# A Helical Minibinder Against a DUF5519 Family Protein

The starting design is an 84-residue minibinder that rests its second and third helices against a helical surface of a DUF5519 family protein from Pseudomonadota. All structures and binding effects described here are computed, not measured.

Target sequence: MASLKHQLLASLATIEGFEAQPSKVAGGTALFFRGKEFAHFHNDQEIDLRLTRKVIKSLGLSHPPRSQLHPTRSASSQWIEVRFNTEAEAMRVAELVKLAIAQL

Starting design: SPEEEANLTPEQRQNAEDEEQEDLISLARLIIRLMKAGDTSPLMVQMATDALQKLRAAKPKNPKIAAKMKALKAKLAKLIKAAQ

Backbone model:
């Protein structure tokens, strides 16, 4: 069975202008829209996404507890770490990615 | 939090409400843009439905915000109906 990250990337690959490239950090994947990086996977179950502060607040999203990469991220950050452990959560992440792209 | 809200002045409380309402407006506009571009997935329709419910429940005191919300309620209702 393909990982949730791979399933998510497959669904996003149909978006014109979307590119996924290996990250310089081992095991990571950076996401671009028309050459602009807007997201990157930390692992198969976590994505860091430039969703903007206003959308983060409106959706009631919060920074995941015990983040190893961003343990003290500001509440005003335009970026949010989102974890996904189920197919339903991955589908929601795909919609969040589209929201991020729409703001570029 | 209720405790933080209790410590705000009336002006600070009104400004916070206006900001939250503008954030909801921004979210609704993004949803409308995506739905007009063809996204009628069940999750997008659910997000649209939730945003419409929040817009209908809002009681904006700022007339510019009220006008924006009225227009967005109409657009979302039309898009949700068309997607069903």
């Amino acid at each position: 069975m393909a990982s949730l990250k791979h399933q998510l990337l497959a669904s996003l690959a149909t978006i014109e202008g979307f590119e996924a490239q290996p990250s310089k950090v081992a095991g990571g994947t950076a996401l671009f829209f028309r050459g602009k990086e807007f997201a990157h996977f930390h692992n198969d179950q976590e994505i860091d996404l430039r969703l903007t502060r206003k959308v983060i607040k409106s959706l009631g999203l919060s920074h995941p507890p015990r983040s190893q990469l961003h343990p003290t991220r500001s509440a005003s950050s335009q970026w949010i770490e989102v974890r996904f452990n189920t197919e339903a959560e991955a589908m929601r992440v795909a919609e969040l990615v589209k929201l991020a792209i729409a703001q570029l | 939090s209720p405790e933080e809200e209790a410590n705000l002045t009336p002006e600070q409380r009104q400004n916070a409400e206006d900001e939250e309402q503008e954030d909801l407006i921004s979210l609704a506009r993004l949803i409308i843009r995506l739905m007009k571009a063809g996204d009628t997935s069940p999750l997008m329709v659910q997000m649209a439905t939730d945003a419409l419910q929040k817009l209908r429940a809002a009681k904006p005191k700022n007339p510019k915000i009220a006008a924006k919300m009225k227009a967005l309620k109409a657009k979302l209702a039309k898009l949700i109906k068309a997607a069903q």

Target residues are always labelled as such, and all others belong to the binder. Along helix 2, Asp23 and Ser26 meet target Lys54, Leu27 lies against target Ser58 and Leu59, and Leu30 against target Leu99, Ala102 and Gln103. Arg33 hydrogen-bonds to the backbone of target Ala102, and Leu34 contacts target Lys98 and Leu99. A loop carrying Asp39 leads into helix 3, where Leu43 meets target Met91, Arg92 and Glu95, and Met47 meets target Leu59 and Leu99.

Each variant is made from, and compared with, the best design so far, called the template.

## The loop and its flanking helices

In the Glu19Ile + Asp39Lys variant, predicted binding is far weaker than in the starting design. Glu19 has no steady contact in the template, but Asp39 forms a salt bridge with target Lys98 while lying near target Glu95. Lysine would reverse both charge relationships, and losing the bridge may be costly. The variant cannot be placed reliably on the target, however, so the cause is uncertain.

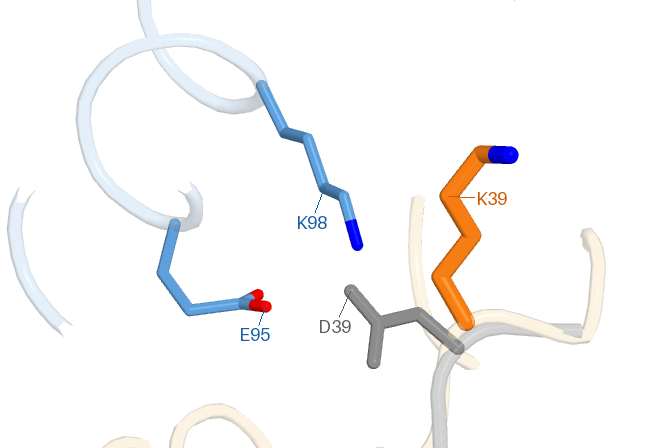
Asp39Lys laid onto the template's pose near target Glu95 and Lys98, with the old side chain gray, the new one orange and target residues blue. The close-ups each come from a single predicted structure, whose polar contacts are dashed; the text counts only contacts that most of the models share.

Leu34Gln + Leu43Phe is predicted to favor complex formation strongly, and this variant becomes the template. Gln34 only grazes the surface that leucine covered. Phe43 keeps target Arg92 and Glu95 and exchanges target Met91 for Leu96, plausibly offering a broad nonpolar face to their hydrocarbon portions. Elsewhere, Glu19 gains a salt bridge with target Arg53. This comparison alone cannot divide the credit between the mutations.

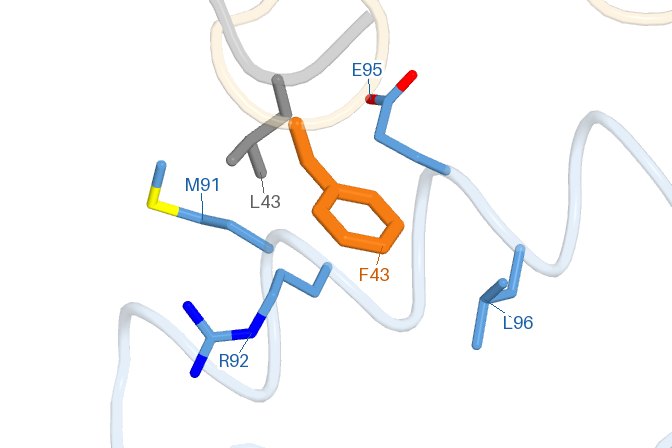
Leu43Phe beside target Met91, Arg92, Glu95 and Leu96.

With Leu27Ala + Phe43Tyr in place, the target is expected to be engaged far less well than by the template. Alanine loses target Leu59 and scarcely reaches target Ser58, and the Glu19 salt bridge disappears. Tyr43 keeps the same neighbours as phenylalanine. Lost packing at position 27 is thus the likelier explanation, although the added hydroxyl may also carry a cost.

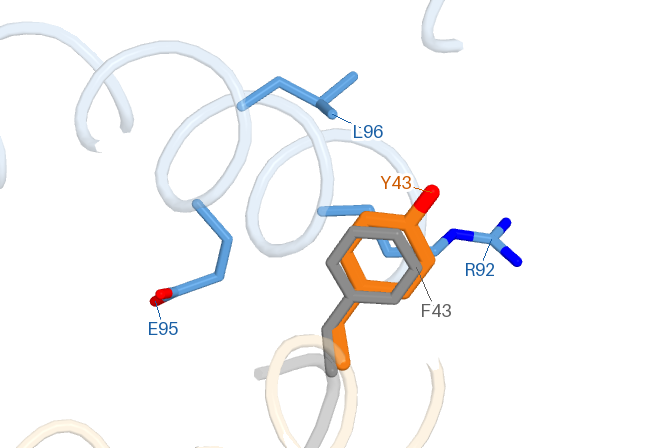
Phe43Tyr beside target Arg92, Glu95 and Leu96.

With Phe43Leu + Met44Phe in place, computed binding is much weaker than for the template. Position 43 loses target Leu96, while position 44 keeps target Glu95 but loses target Leu99. Each mutation gives up a hydrophobic partner, and either loss could matter.

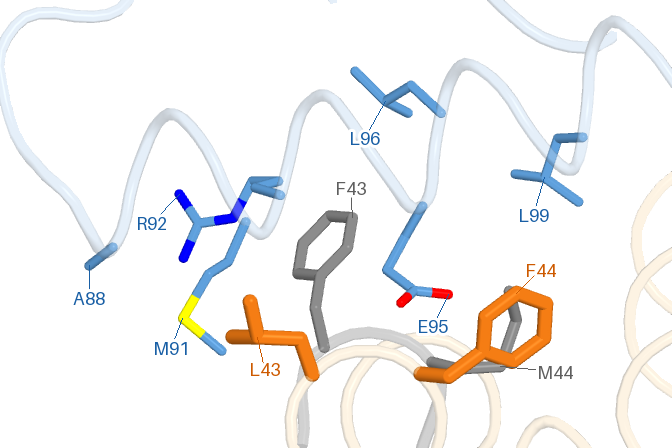
Phe43Leu + Met44Phe among target Arg92, Glu95, Leu96 and Leu99.

## The binding face of helix 2

In the Glu19Val + Leu27Gln variant, the modelled association is far weaker than in the template, and no dependable bound arrangement emerges. Valine cannot preserve the salt bridge to target Arg53, and glutamine would put a polar amide where leucine meets target Ser58 and Leu59. Both are plausible liabilities.

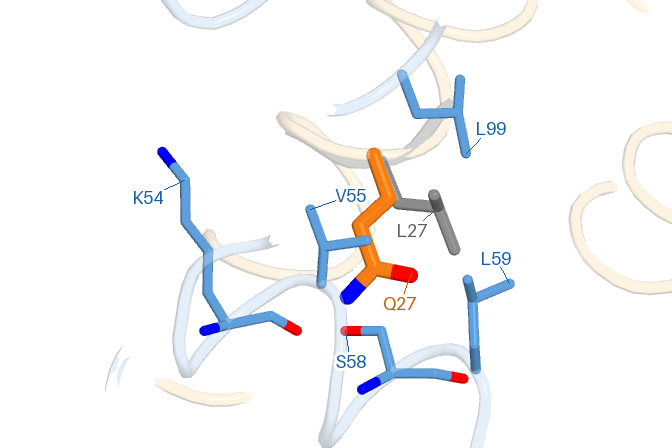
Leu27Gln laid onto the template's pose near target Val55, Ser58, Leu59 and Leu99.

Asp23Leu + Leu27Met is predicted to disfavor complex formation. In the template, Asp23 pairs with target Arg53 and rests against target Lys54. The variant sits differently, with Leu23 against target Arg92 and Met27 against target Glu95 and Leu99, in place of target Ser58 and Leu59. The original pair may therefore help set the position of helix 2.

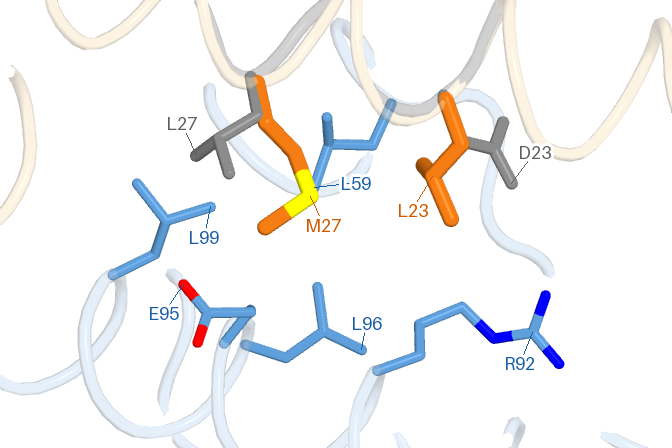
Asp23Leu + Leu27Met near target Arg92, Glu95 and Leu99, with the template laid onto the variant's pose.

With Gln34Leu in place, the target is engaged better in the prediction, and this variant becomes the template. The restored leucine replaces glancing contacts with packing against target Lys98 and Leu99, whose hydrocarbon portions probably suit it better than they suit an amide. The design now differs from the start only by Leu43Phe, so the earlier gain can be assigned to phenylalanine. A favorable mutation can evidently conceal an unfavorable companion.

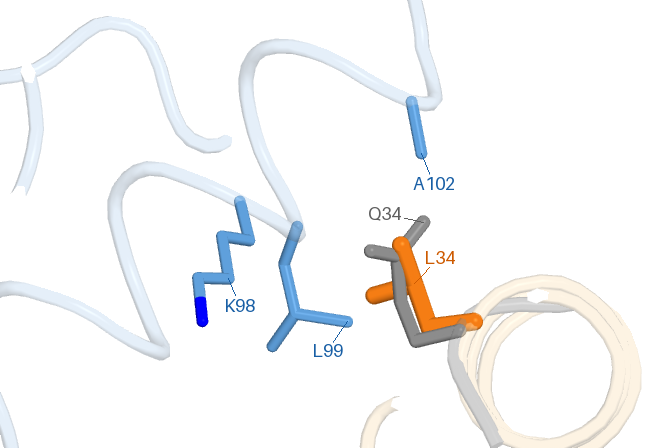
Gln34Leu beside target Lys98, Leu99 and Ala102.

## Opposite ends of the interface

With Asp23Gln + Phe43Asn in place, predicted binding is far weaker than for the template, and the binder's placement is uncertain. Glutamine lacks the charge that pairs Asp23 with target Arg53. Small, polar asparagine seems a poor substitute for a ring that now contacts target Ala88, Met91, Arg92 and Glu95.

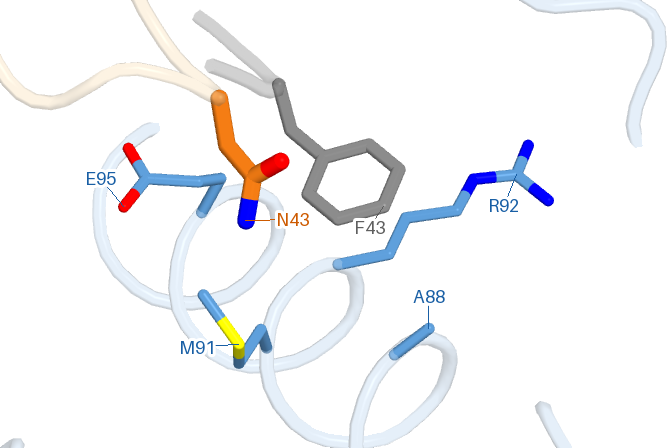
Phe43Asn with target Ala88, Met91, Arg92 and Glu95.

In the Asp39Arg + Phe43Glu variant, the computed hold on the target is much weaker than the template's. Arg39 forfeits the salt bridge to target Lys98 and finds no steady partner. Glu43 retains only target Met91 and Arg92, perhaps because target Glu95 repels it. Met47 also shifts from target Leu59 toward target Glu95 and Leu96.

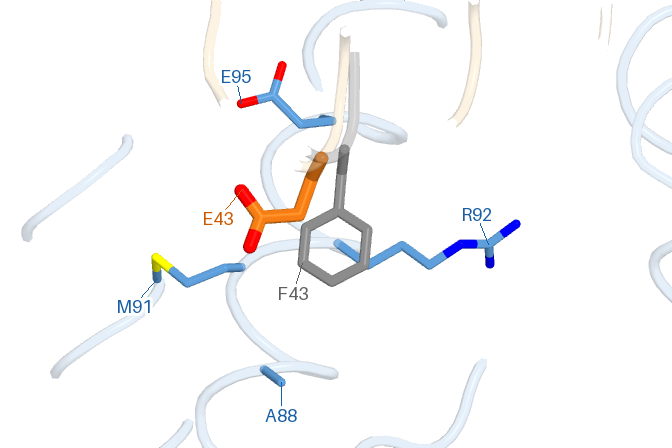
Phe43Glu with target Ala88, Met91, Arg92 and Glu95.

Asp23His is expected to leave complex formation essentially unaffected, and the template keeps aspartate. Histidine stays against target Lys54 but loses both the salt bridge to target Arg53 and a backbone hydrogen bond with target Ser58. These polar links appear dispensable, which casts suspicion on Phe43Asn in the earlier pair.

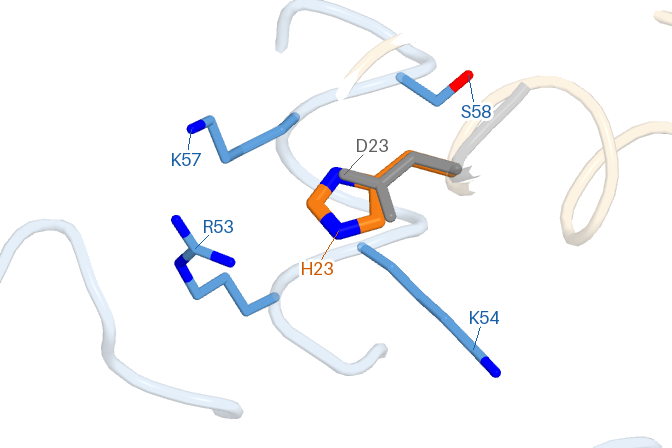
Asp23His beside target Arg53, Lys54, Lys57 and Ser58.

With Ser26Thr + Phe43Val in place, the target is predicted to be engaged better than by the template, and both mutations are carried forward. Ser26 has no steady contact in the outgoing template, whereas threonine, with its extra methyl group, rests against target Lys54. Val43 gives up target Ala88 but keeps target Met91, Arg92 and Glu95. Meanwhile, Leu27 gains target Leu99 and Met47 loses target Leu59. Neither mutation can be credited alone, but an aromatic ring at position 43 is apparently not essential.

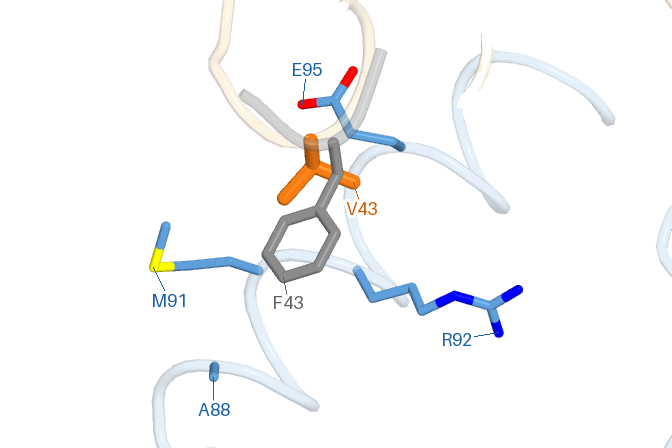
Phe43Val with target Ala88, Met91, Arg92 and Glu95.

## The centre of the interface and its surroundings

With Ser41Lys in place, modelled binding is about the same as for the template, which is retained. The loop serine's hydrogen bond to target Glu95 gives way to packing against the same residue, and Leu34 picks up target Ala102. Bringing opposite charges together here yields no evident advantage.

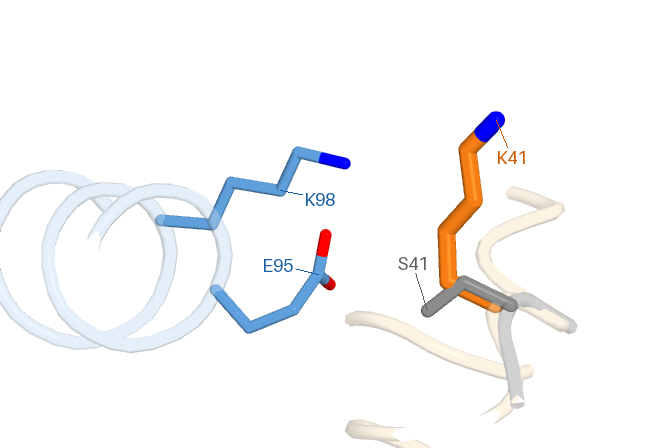
Ser41Lys near target Glu95 and Lys98.

In the Leu30Phe + Arg33Trp variant, predicted affinity falls far below the template's, and no bound geometry can be trusted. Leu30 normally fits against target Ala102 and Gln103, while Arg33 donates a hydrogen bond to the backbone of that alanine. Two bulky rings might crowd this patch and sacrifice the bond.

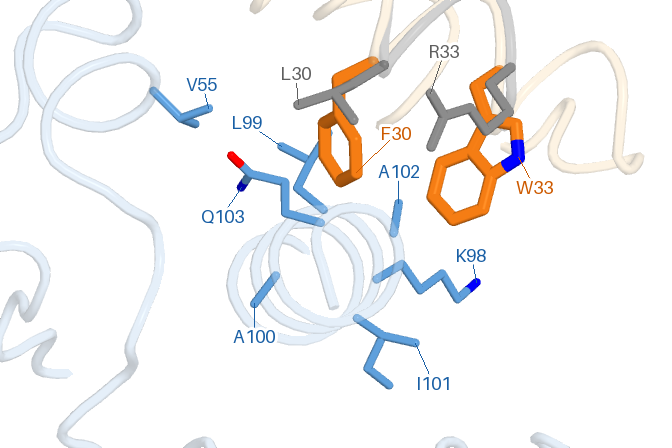
Leu30Phe + Arg33Trp laid onto the template's pose near target Leu99, Ala102 and Gln103.

Leu27Met + Leu30Phe is computed to disfavor complex formation strongly, again without a reliable placement. The template's Leu27 fits against target Ser58, Leu59 and Leu99, a helical turn from Leu30. Both replacements are hydrophobic, so shape probably matters as well. Leu30Phe is common to this variant and the preceding one, making it a suspect, though it is not tested alone.

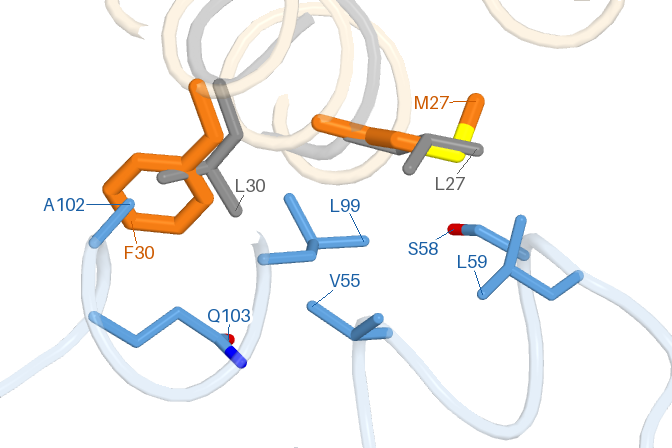
Leu27Met + Leu30Phe with target Ser58, Leu59, Leu99, Ala102 and Gln103.

With Ala16Glu + Ala57Lys in place, the target is expected to be engaged about as well as by the template, and neither mutation is kept. These positions make no lasting contact with the target before or after the change, which presumably explains their tolerance of charge.

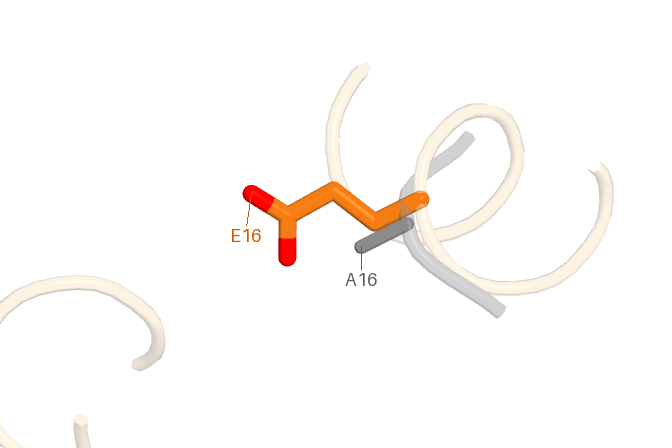
Ala16Glu, with no target residue close enough to be drawn.

With Ser41Thr in place, predicted binding is about the same, and the template keeps serine. Threonine preserves the hydrogen bond to target Glu95 and adds packing against it, while Leu34 gains target Ala102. These added contacts bring no clear benefit.

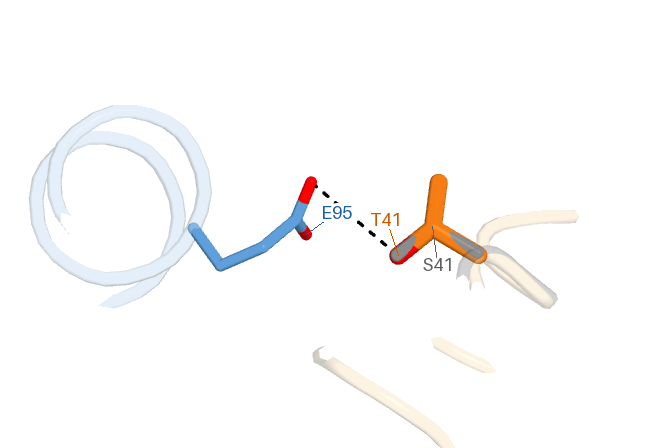
Ser41Thr beside target Glu95.

In the Glu19Tyr + Leu34Thr variant, the modelled association is far weaker than in the template. Tyr19 replaces the salt bridge to target Arg53 with a hydrogen bond, and the short Thr34 only brushes target Lys98, Leu99 and Ala102. Target Leu99 also loses the binder's Leu27 and gains its Met44. The loose fit at position 34 recalls Gln34 and probably contributes.

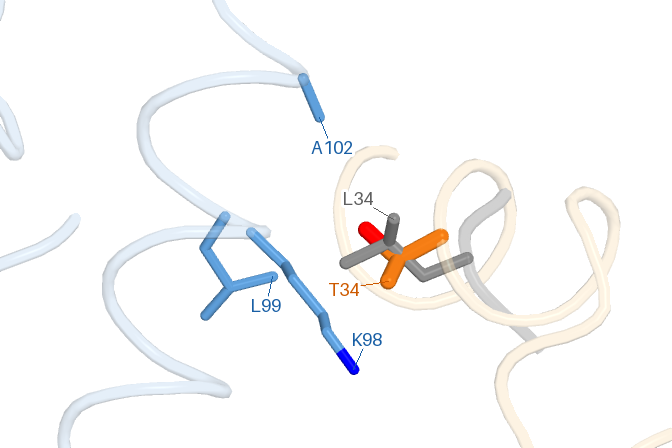
Leu34Thr beside target Lys98, Leu99 and Ala102.

Leu30Val + Leu34Arg is predicted to disfavor complex formation greatly, leaving the binder's position unresolved. Valine may be too short to cover target Ala102 and Gln103, and arginine would bring positive charge beside target Lys98 in place of leucine's nonpolar contact. The template is unchanged.

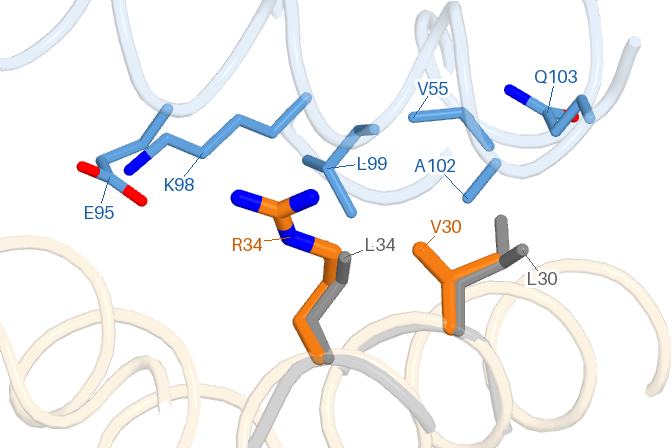
Leu30Val + Leu34Arg laid onto the template's pose near target Lys98, Leu99, Ala102 and Gln103.

## The interface as a whole

The best design overall differs from the start by Ser26Thr + Leu43Val. Its interface is modelled with confidence, and its predicted binding is far stronger than that of the starting design.

Final design: SPEEEANLTPEQRQNAEDEEQEDLITLARLIIRLMKAGDTSPVMVQMATDALQKLRAAKPKNPKIAAKMKALKAKLAKLIKAAQ

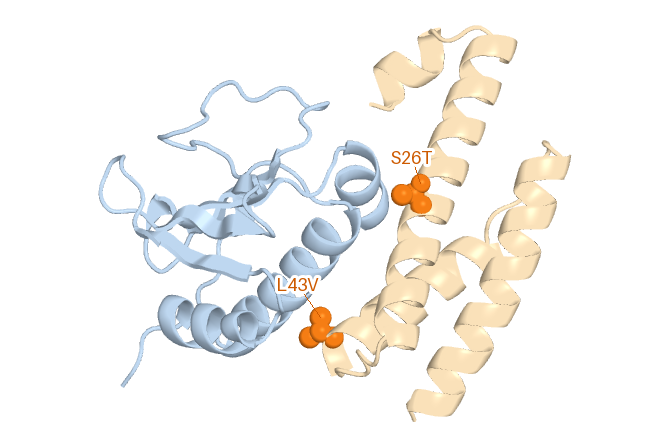
The final complex, with the target pale blue, the binder pale orange and side chains that differ from the start as orange spheres.

The predictions favor a row of leucines at binder positions 27, 30 and 34, covering target Leu59, Leu99, Ala102 and their neighbours. The evidence is most direct at position 34, where leucine outperforms glutamine as a single change. At positions 27 and 30, smaller, larger or more polar replacements fare worse, though always in paired mutations.

On helix 3, the favored designs present phenylalanine, or valine together with Thr26 on helix 2, at position 43 against target Met91, Arg92 and Glu95. Leucine does less well than phenylalanine there, so hydrophobicity alone is not a sufficient guide. Met47 extends the nonpolar surface to target Leu96 and Leu99.

Around this core, the favored designs keep acidic residues at positions 19 and 39, facing target Arg53 and Lys98, and Arg33 at the backbone of target Ala102. Positions 16, 41 and 57 tolerate the changes tried, and position 23 accepts histidine. The predictions argue against combinations that disturb the leucine row, put a positive charge at position 39, or introduce a polar or charged side chain at position 43.